# A minibinder against a Mut7-C RNAse domain-containing protein

A loop tyrosine, paired with a second tyrosine beside a run of acidic strand residues, was the most distinctive feature of this site on the Mut7-C RNAse domain-containing protein from Uliginosibacterium sp. The starting design was a helical minibinder of 91 residues. All structures and outcomes below came from computed models of the interface, and no affinity was measured.

Target sequence: MTLLAKLLSTDLARISSACHGVRGLHDMRQLRTLAEHLDEIRQHAHAVAALTAEHERLPALDFVLHKLEHVRKSSQCLCALYLVDDLFSPVDEARQGNIRILDTVRTGEVLDHYACQCTHCGARYEVEENEYYRTWWAWRVAPTRPLARPAPRQAIAVHA

Starting binder sequence: SELIRRALRRFRRNLRMGQDHLRRNGGNPEIREFLRKYLSRQFRKMEEIVRLRKERGINISPQVLAILGEFPEAFELVDPEVREALLRELQ

Residues numbered above 100 belong to the target, and the rest to the binder unless stated otherwise. In the starting model, Arg6, Arg10 and Arg13 of helix 1 formed salt bridges with the acidic strands. Met17, His21, Phe34, Leu35 and Tyr38 surrounded target Tyr132, while the later turns of helix 2 lay along target Thr107 to Val110. A script chose the replacements, and each step was compared with the baseline, the best design up to that point.

## The rim of the interface

Step 1 combined M17R, I31V and V50I and was predicted to be harmless, leaving the baseline unchanged. Arg17 lay against target Tyr132 as methionine had, so the long hydrocarbon stem of arginine was probably an adequate substitute. Position 31 still only grazed Tyr133, and position 50 stayed clear of the target. Arg10 gained a hydrogen bond to the Asp112 backbone.

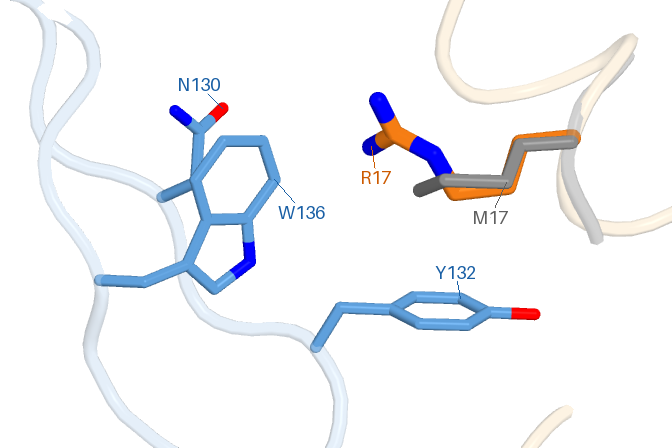
M17R is shown with target Asn130, Tyr132 and Trp136, with the old side chain in gray, the new one in orange and target residues in blue. Each close-up shows one of several predicted models, with close polar atoms joined by dashes; some don't hold up in repeat predictions, and the text doesn't count them.

In step 2, L52Y, R53Y and A85E gave a better predicted binder, and all three entered the baseline. On helix 2, Tyr52 extended the leucine's contact with target Thr107 to Gly108, while Tyr53 packed against Thr107 in place of the arginine's hydrogen bond. Broad rings may suit this stretch because glycine leaves the backbone open to close approach. Glu85 made no lasting contact, and the backbone bond from Arg10 to Asp112 appeared again. No single replacement could be credited.

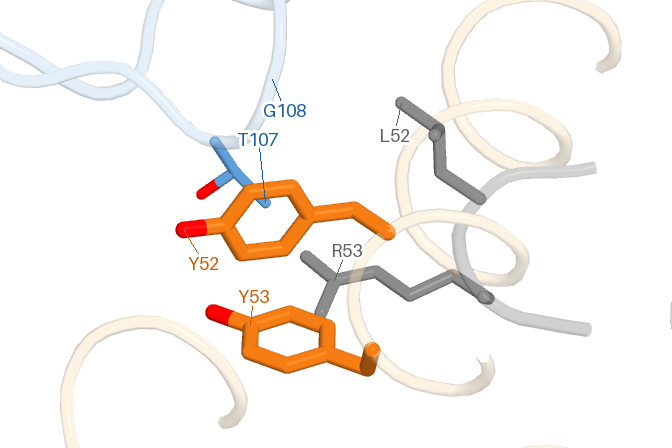
L52Y and R53Y are shown with target Thr107 and Gly108.

The L3R and M17R pair of step 3 left predicted binding about level and was not kept. Near the start of helix 1, Leu3 had rested on target Val105 and Asp112, whereas Arg3 hydrogen-bonded to the Arg106 backbone. Arg17 again preserved packing on Tyr132. Lys45 gained a salt bridge to Glu131, but Arg6 lost its bridge to Glu126 and Arg10 approached the like charge of Arg140, so gains and losses may have cancelled.

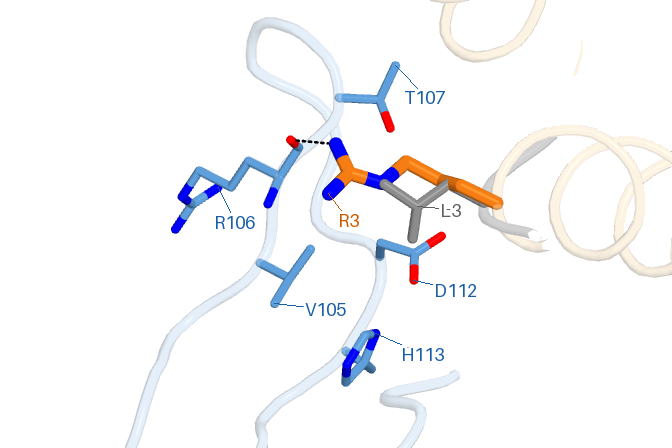
L3R is shown with target Val105, Arg106, Thr107, Asp112 and His113.

## The helical faces and the target strands

Step 4 introduced Y38V, I49N and Y52F along helix 2, producing a far poorer predicted binder that was discarded. The binder adopted a different pose. Val38 met target Leu51 instead of Tyr132, and neither Asn49 nor Phe52 held a contact, where their predecessors had covered Thr107, Gly108 and Val110. Shrinking one side chain and making another polar plausibly weakened both ends of the helix's binding face.

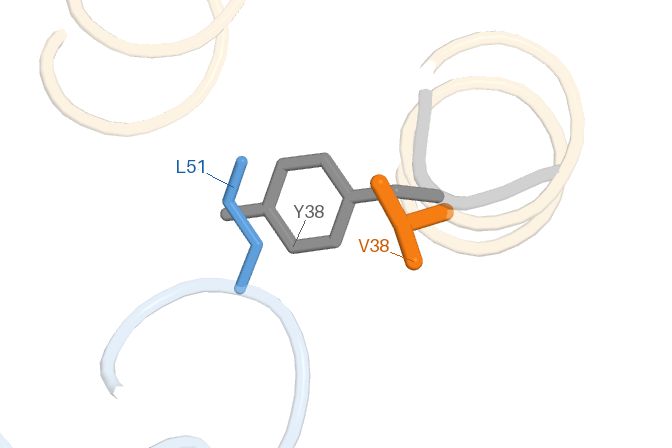
Y38V is shown with target Leu51, with the old binder laid onto the new pose.

L3M, F34R and E48G, tested in step 5, were together predicted to be harmful and were dropped. Met3 retained the leucine's contacts. Arg34 reached Tyr133 but not Tyr132, both of which the phenylalanine had touched. Gly48 gave up the glutamate's hydrogen bond to the Glu109 backbone and its packing on Glu109 and Val110, and glycine also tends to destabilize helices. These losses, along with the bridge from Arg6 to Glu126, probably outweighed a new hydrogen bond from His21 to Tyr133.

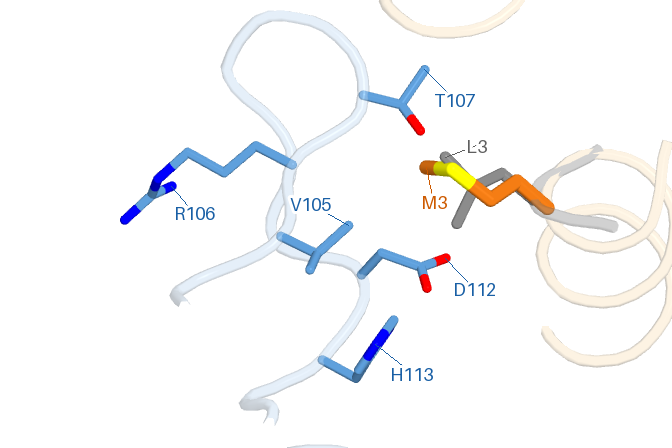
L3M is shown with target Val105, Arg106, Thr107, Asp112 and His113.

Step 6 paired L3M with K45F, which was predicted to be very harmful, so the baseline stood. Both side chains kept their partners, Met3 on Val105 and Asp112 and Phe45 on Val110. The pose shifted, however: Arg10 lost its salt bridge and backbone bond to Asp112, and Glu48 no longer packed against Glu109. A rigid ring may have fitted less easily than flexible lysine in the middle of helix 2, although K45F was never tested alone.

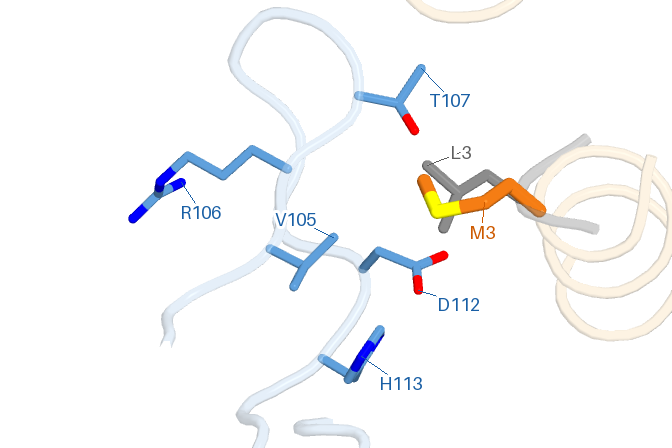
L3M is shown beside target Val105, Thr107 and Asp112.

With R13H, I31M and R41K, step 7 yielded a poorer predicted binder and was set aside. Arg13 had formed a salt bridge with Glu128 and a hydrogen bond to Asn130, and the shorter, largely neutral histidine made neither. This seemed the likeliest cause, since Lys41 preserved the bridge to Glu131 and Met31 made fuller contact with Tyr133. Arg6 also replaced Arg10 in packing against Glu128.

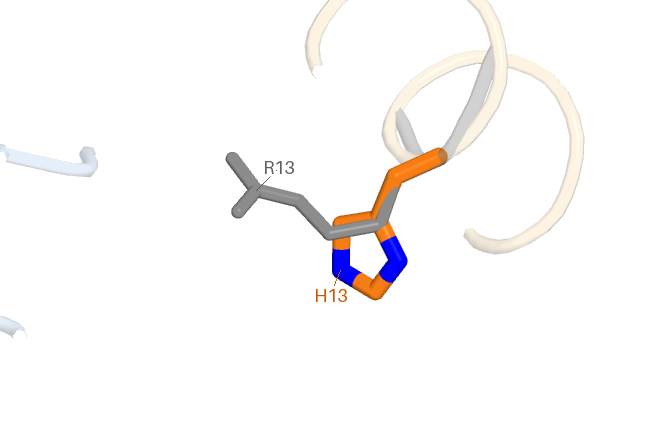
R13H is shown with the old binder laid onto the new pose, and no target residue is close enough to be drawn.

## The tyrosine loop and the adjoining acidic strands

Step 8 made the replacements M17L and F34Y, which were predicted to be helpful and were carried into the baseline. Leu17 took over the methionine's packing on target Tyr132. Tyr34 kept the ring contacts with Tyr132 and Tyr133, and added a hydrogen bond to the Tyr133 backbone. His21 also gained packing on Tyr132. A hydroxyl that fastens an already seated ring offered a plausible explanation, though this step did not separate the two replacements.

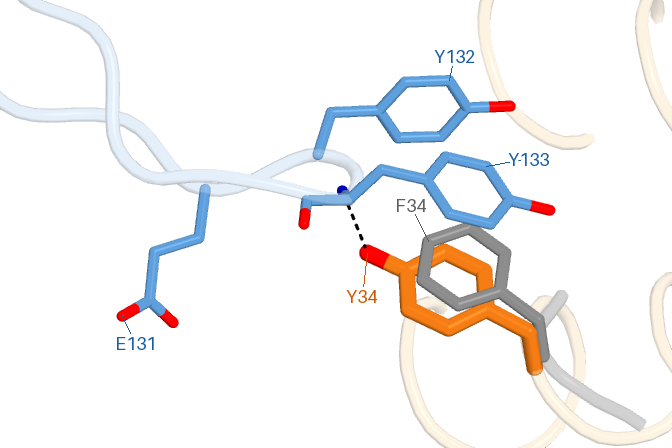
F34Y is shown with target Glu131, Tyr132 and Tyr133.

In step 9, L3R, Y34F and Y38F made a poorer predicted binder, which was not retained. Both phenylalanines preserved the ring packing, but position 34 lost its bond to the Tyr133 backbone. Arg3 left Val105, touching Asp112 and bonding to the Arg106 backbone. Arg6 lost its hydrogen bond to His113, and Arg10 its packing on Glu128. Because L3R had been tolerated in step 3, the missing hydroxyls were the stronger suspects.

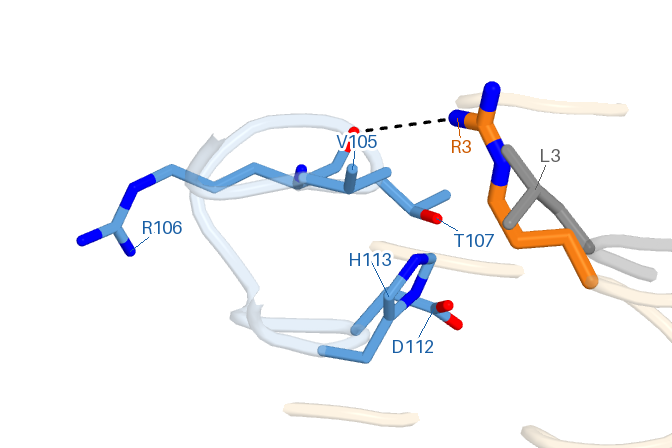
L3R is shown beside target Val105, Arg106 and Asp112.

R10M, R13K and L35P followed in step 10, were predicted to be harmful and were rejected. Met10 still lay against Glu128 but could not form the arginine's salt bridges with Asp112 and Glu128, although Arg6 gained one to Glu128. Lys13 reproduced the contacts of Arg13. Pro35 only brushed the two target tyrosines, whereas leucine had packed against Tyr132, and proline may also have distorted helix 2.

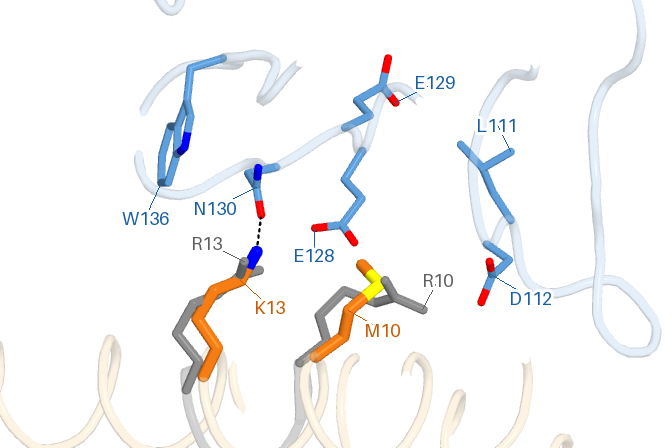
R10M and R13K are shown with target Asp112, Glu128 and Asn130.

Step 11, comprising R9Q, Y34K and L35I, also gave a poorer predicted binder and left the baseline in place. Position 9 had no stable contact before or after. Lys34 touched Tyr133 but lost Tyr132 and the backbone bond, and Ile35, which branches closer to the backbone than leucine, scarcely reached Tyr132. New contacts from Tyr38 and Lys45 to Glu131 apparently could not offset the thinner cover over Tyr132.

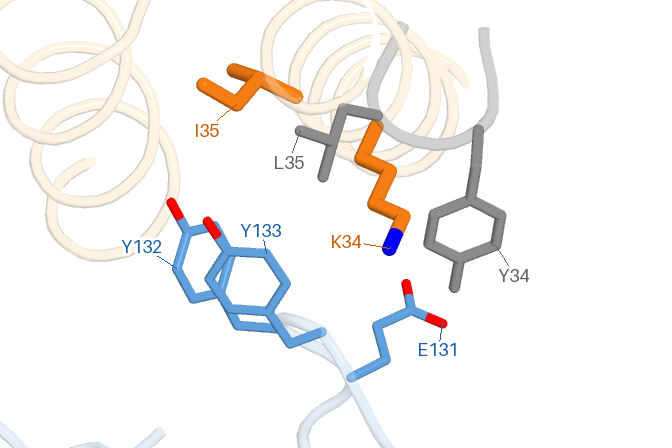
Y34K and L35I are shown with target Glu131, Tyr132 and Tyr133.

The R13K and L35Y pair of step 12 was predicted to be harmful and was not adopted. Tyr35 packed against and hydrogen-bonded to both target tyrosines, yet Tyr34 lost its packing on Tyr132 and His21 on Tyr133, suggesting that the larger ring crowded its neighbors. Lys13 made none of the arginine's contacts this time, unlike in step 10, and Arg10 no longer packed against Glu128.

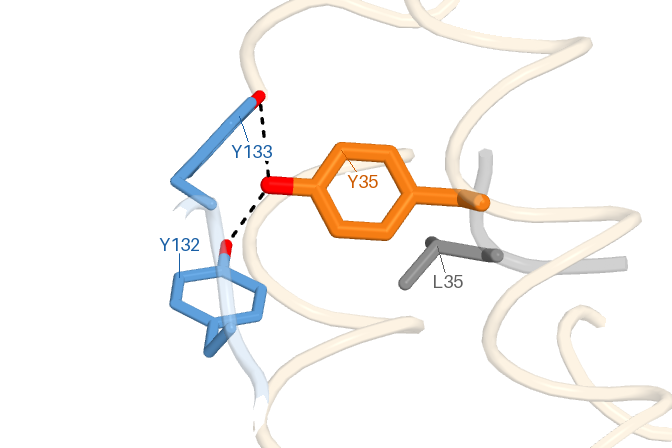
L35Y is shown with target Tyr132 and Tyr133.

Step 13 combined R10N, L17M and I31D, which were predicted to be harmless but brought no gain and were not kept. Asn10 traded the arginine's salt bridges for a hydrogen bond to Glu128, and Arg13 also lost its bridge to that residue. Met17 stayed on Tyr132. A hydrogen bond from Asp31 to Tyr133, which isoleucine had only grazed, and packing of Arg6 on Glu128 may have compensated. Salt bridges at position 10 were thus dispensable in this combination.

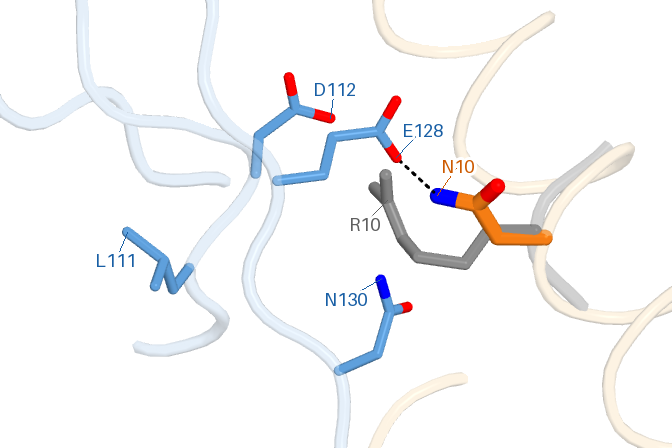
R10N is shown with target Leu111, Asp112, Glu128 and Asn130.

R9N and Y38K, in step 14, gave a much poorer predicted binder and were discarded. Position 9 again made no lasting contact. Lys38 hydrogen-bonded to the Glu131 backbone instead of packing against Tyr132. Tyr34 also came away from Tyr132, and Arg10 lost its packing on Glu128. A new bridge from Lys45 to Glu131 did not rescue the design, suggesting that the ring at position 38 supported the cluster around Tyr132.

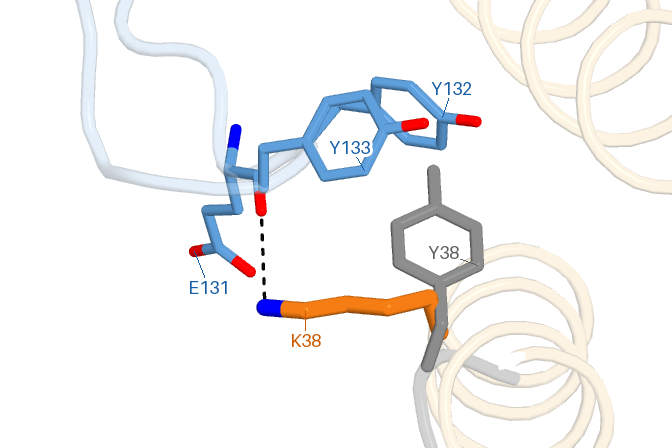
Y38K is shown with target Glu131, Tyr132 and Tyr133.

Step 15 tested Y34F with P62R, a pair predicted to be harmful and not carried forward. Phe34 kept both ring contacts but lacked the bond to the Tyr133 backbone, while Lys45 again bridged to Glu131. Position 62, in helix 3, was away from the target with either residue. The result therefore pointed to the Tyr34 hydroxyl, although an indirect effect of P62R could not be excluded.

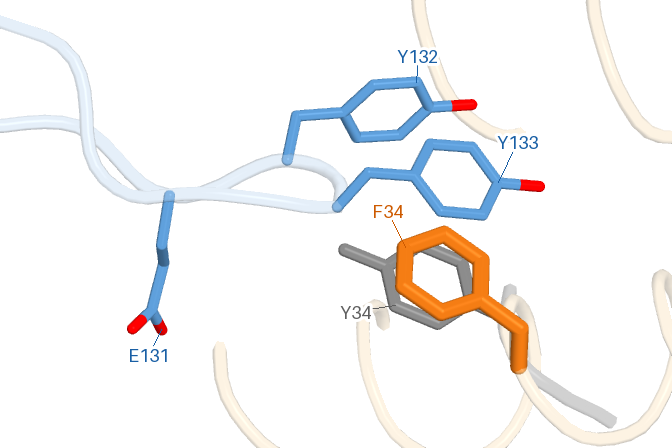
Y34F is shown with target Glu131, Tyr132 and Tyr133.

In step 16, Y34F, Y38F and E89M produced a poorer predicted binder, and the baseline was retained. Met89, like the glutamate before it, had no stable target contact. Phe38 kept Tyr132 and added Glu131, but position 34 again lost its hydrogen bond, and Arg10 its packing on Glu128. The recurrence of Y34F in steps 9, 15 and 16 strengthened the case for that hydroxyl, while the role of the Tyr38 hydroxyl remained unresolved.

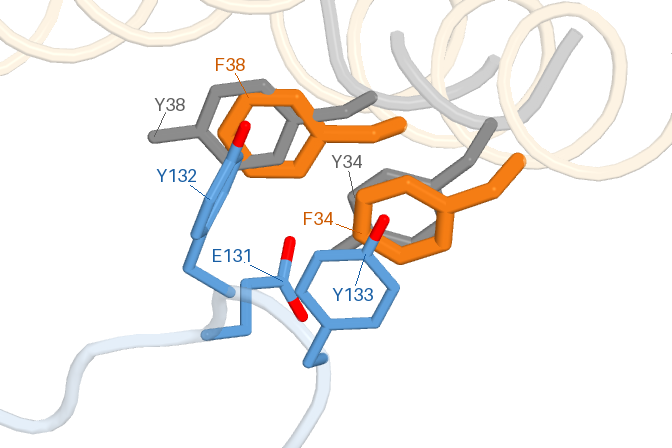
Y34F and Y38F are shown with target Glu131, Tyr132 and Tyr133.

Step 17 brought R10T and Y34L, which were predicted to be severely harmful and were rejected. Thr10 lost the arginine's salt bridges and hardly reached Glu128. Leu34 lost Tyr132 and the backbone bond, and merely skimmed Tyr133. Leu17 also left Tyr132 and Arg6 lost its bond to His113, although Tyr38 gained contact with Glu131. Weakening the acidic strand contacts and the loop contacts together probably explained the size of the decline.

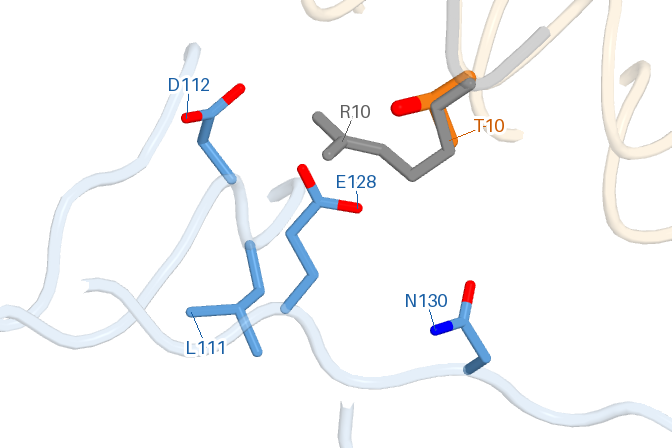
R10T is shown with target Leu111, Asp112, Glu128 and Asn130.

## The whole interface

The best design came from step 8 and carried M17L, F34Y, L52Y, R53Y and A85E. It was a far better predicted binder than the start, with a confidently modelled interface.

Final binder sequence: SELIRRALRRFRRNLRLGQDHLRRNGGNPEIREYLRKYLSRQFRKMEEIVRYYKERGINISPQVLAILGEFPEAFELVDPEVREELLRELQ

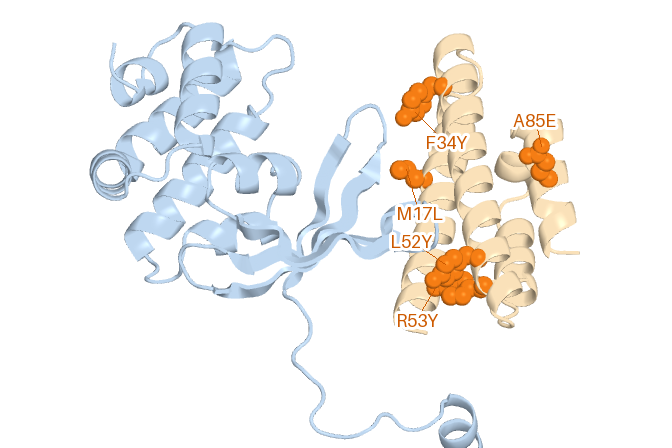
The final complex is shown with the target in pale blue, the binder in pale orange and side chains that differ from the start as orange spheres.

The predictions favored enclosing target Tyr132 with an aromatic ring at binder position 38, leucine at 35 and tyrosine at 34, whose hydroxyl reached the Tyr133 backbone. His21, which was never varied, completed this cluster, and position 17 accepted leucine, methionine or arginine.

Along the acidic strands, the favored design placed arginines at 6, 10, 13 and 41 against Asp112, Glu126, Glu128 and Glu131, though asparagine at 10 was tolerated in one combination. Over Thr107 to Val110, it used flexible Lys45, hydrogen-bonding Glu48, hydrophobic Ile49 and tyrosines at 52 and 53.

Because replacements always came in groups, the cautions remained inferences. The predictions disfavored removing the ring at 34 or 38, losing the hydroxyl at 34, exchanging Leu35 for proline, isoleucine or tyrosine, and shortening Arg13. Designs with phenylalanine at 45, glycine at 48 or asparagine at 49 were also poorer predicted binders.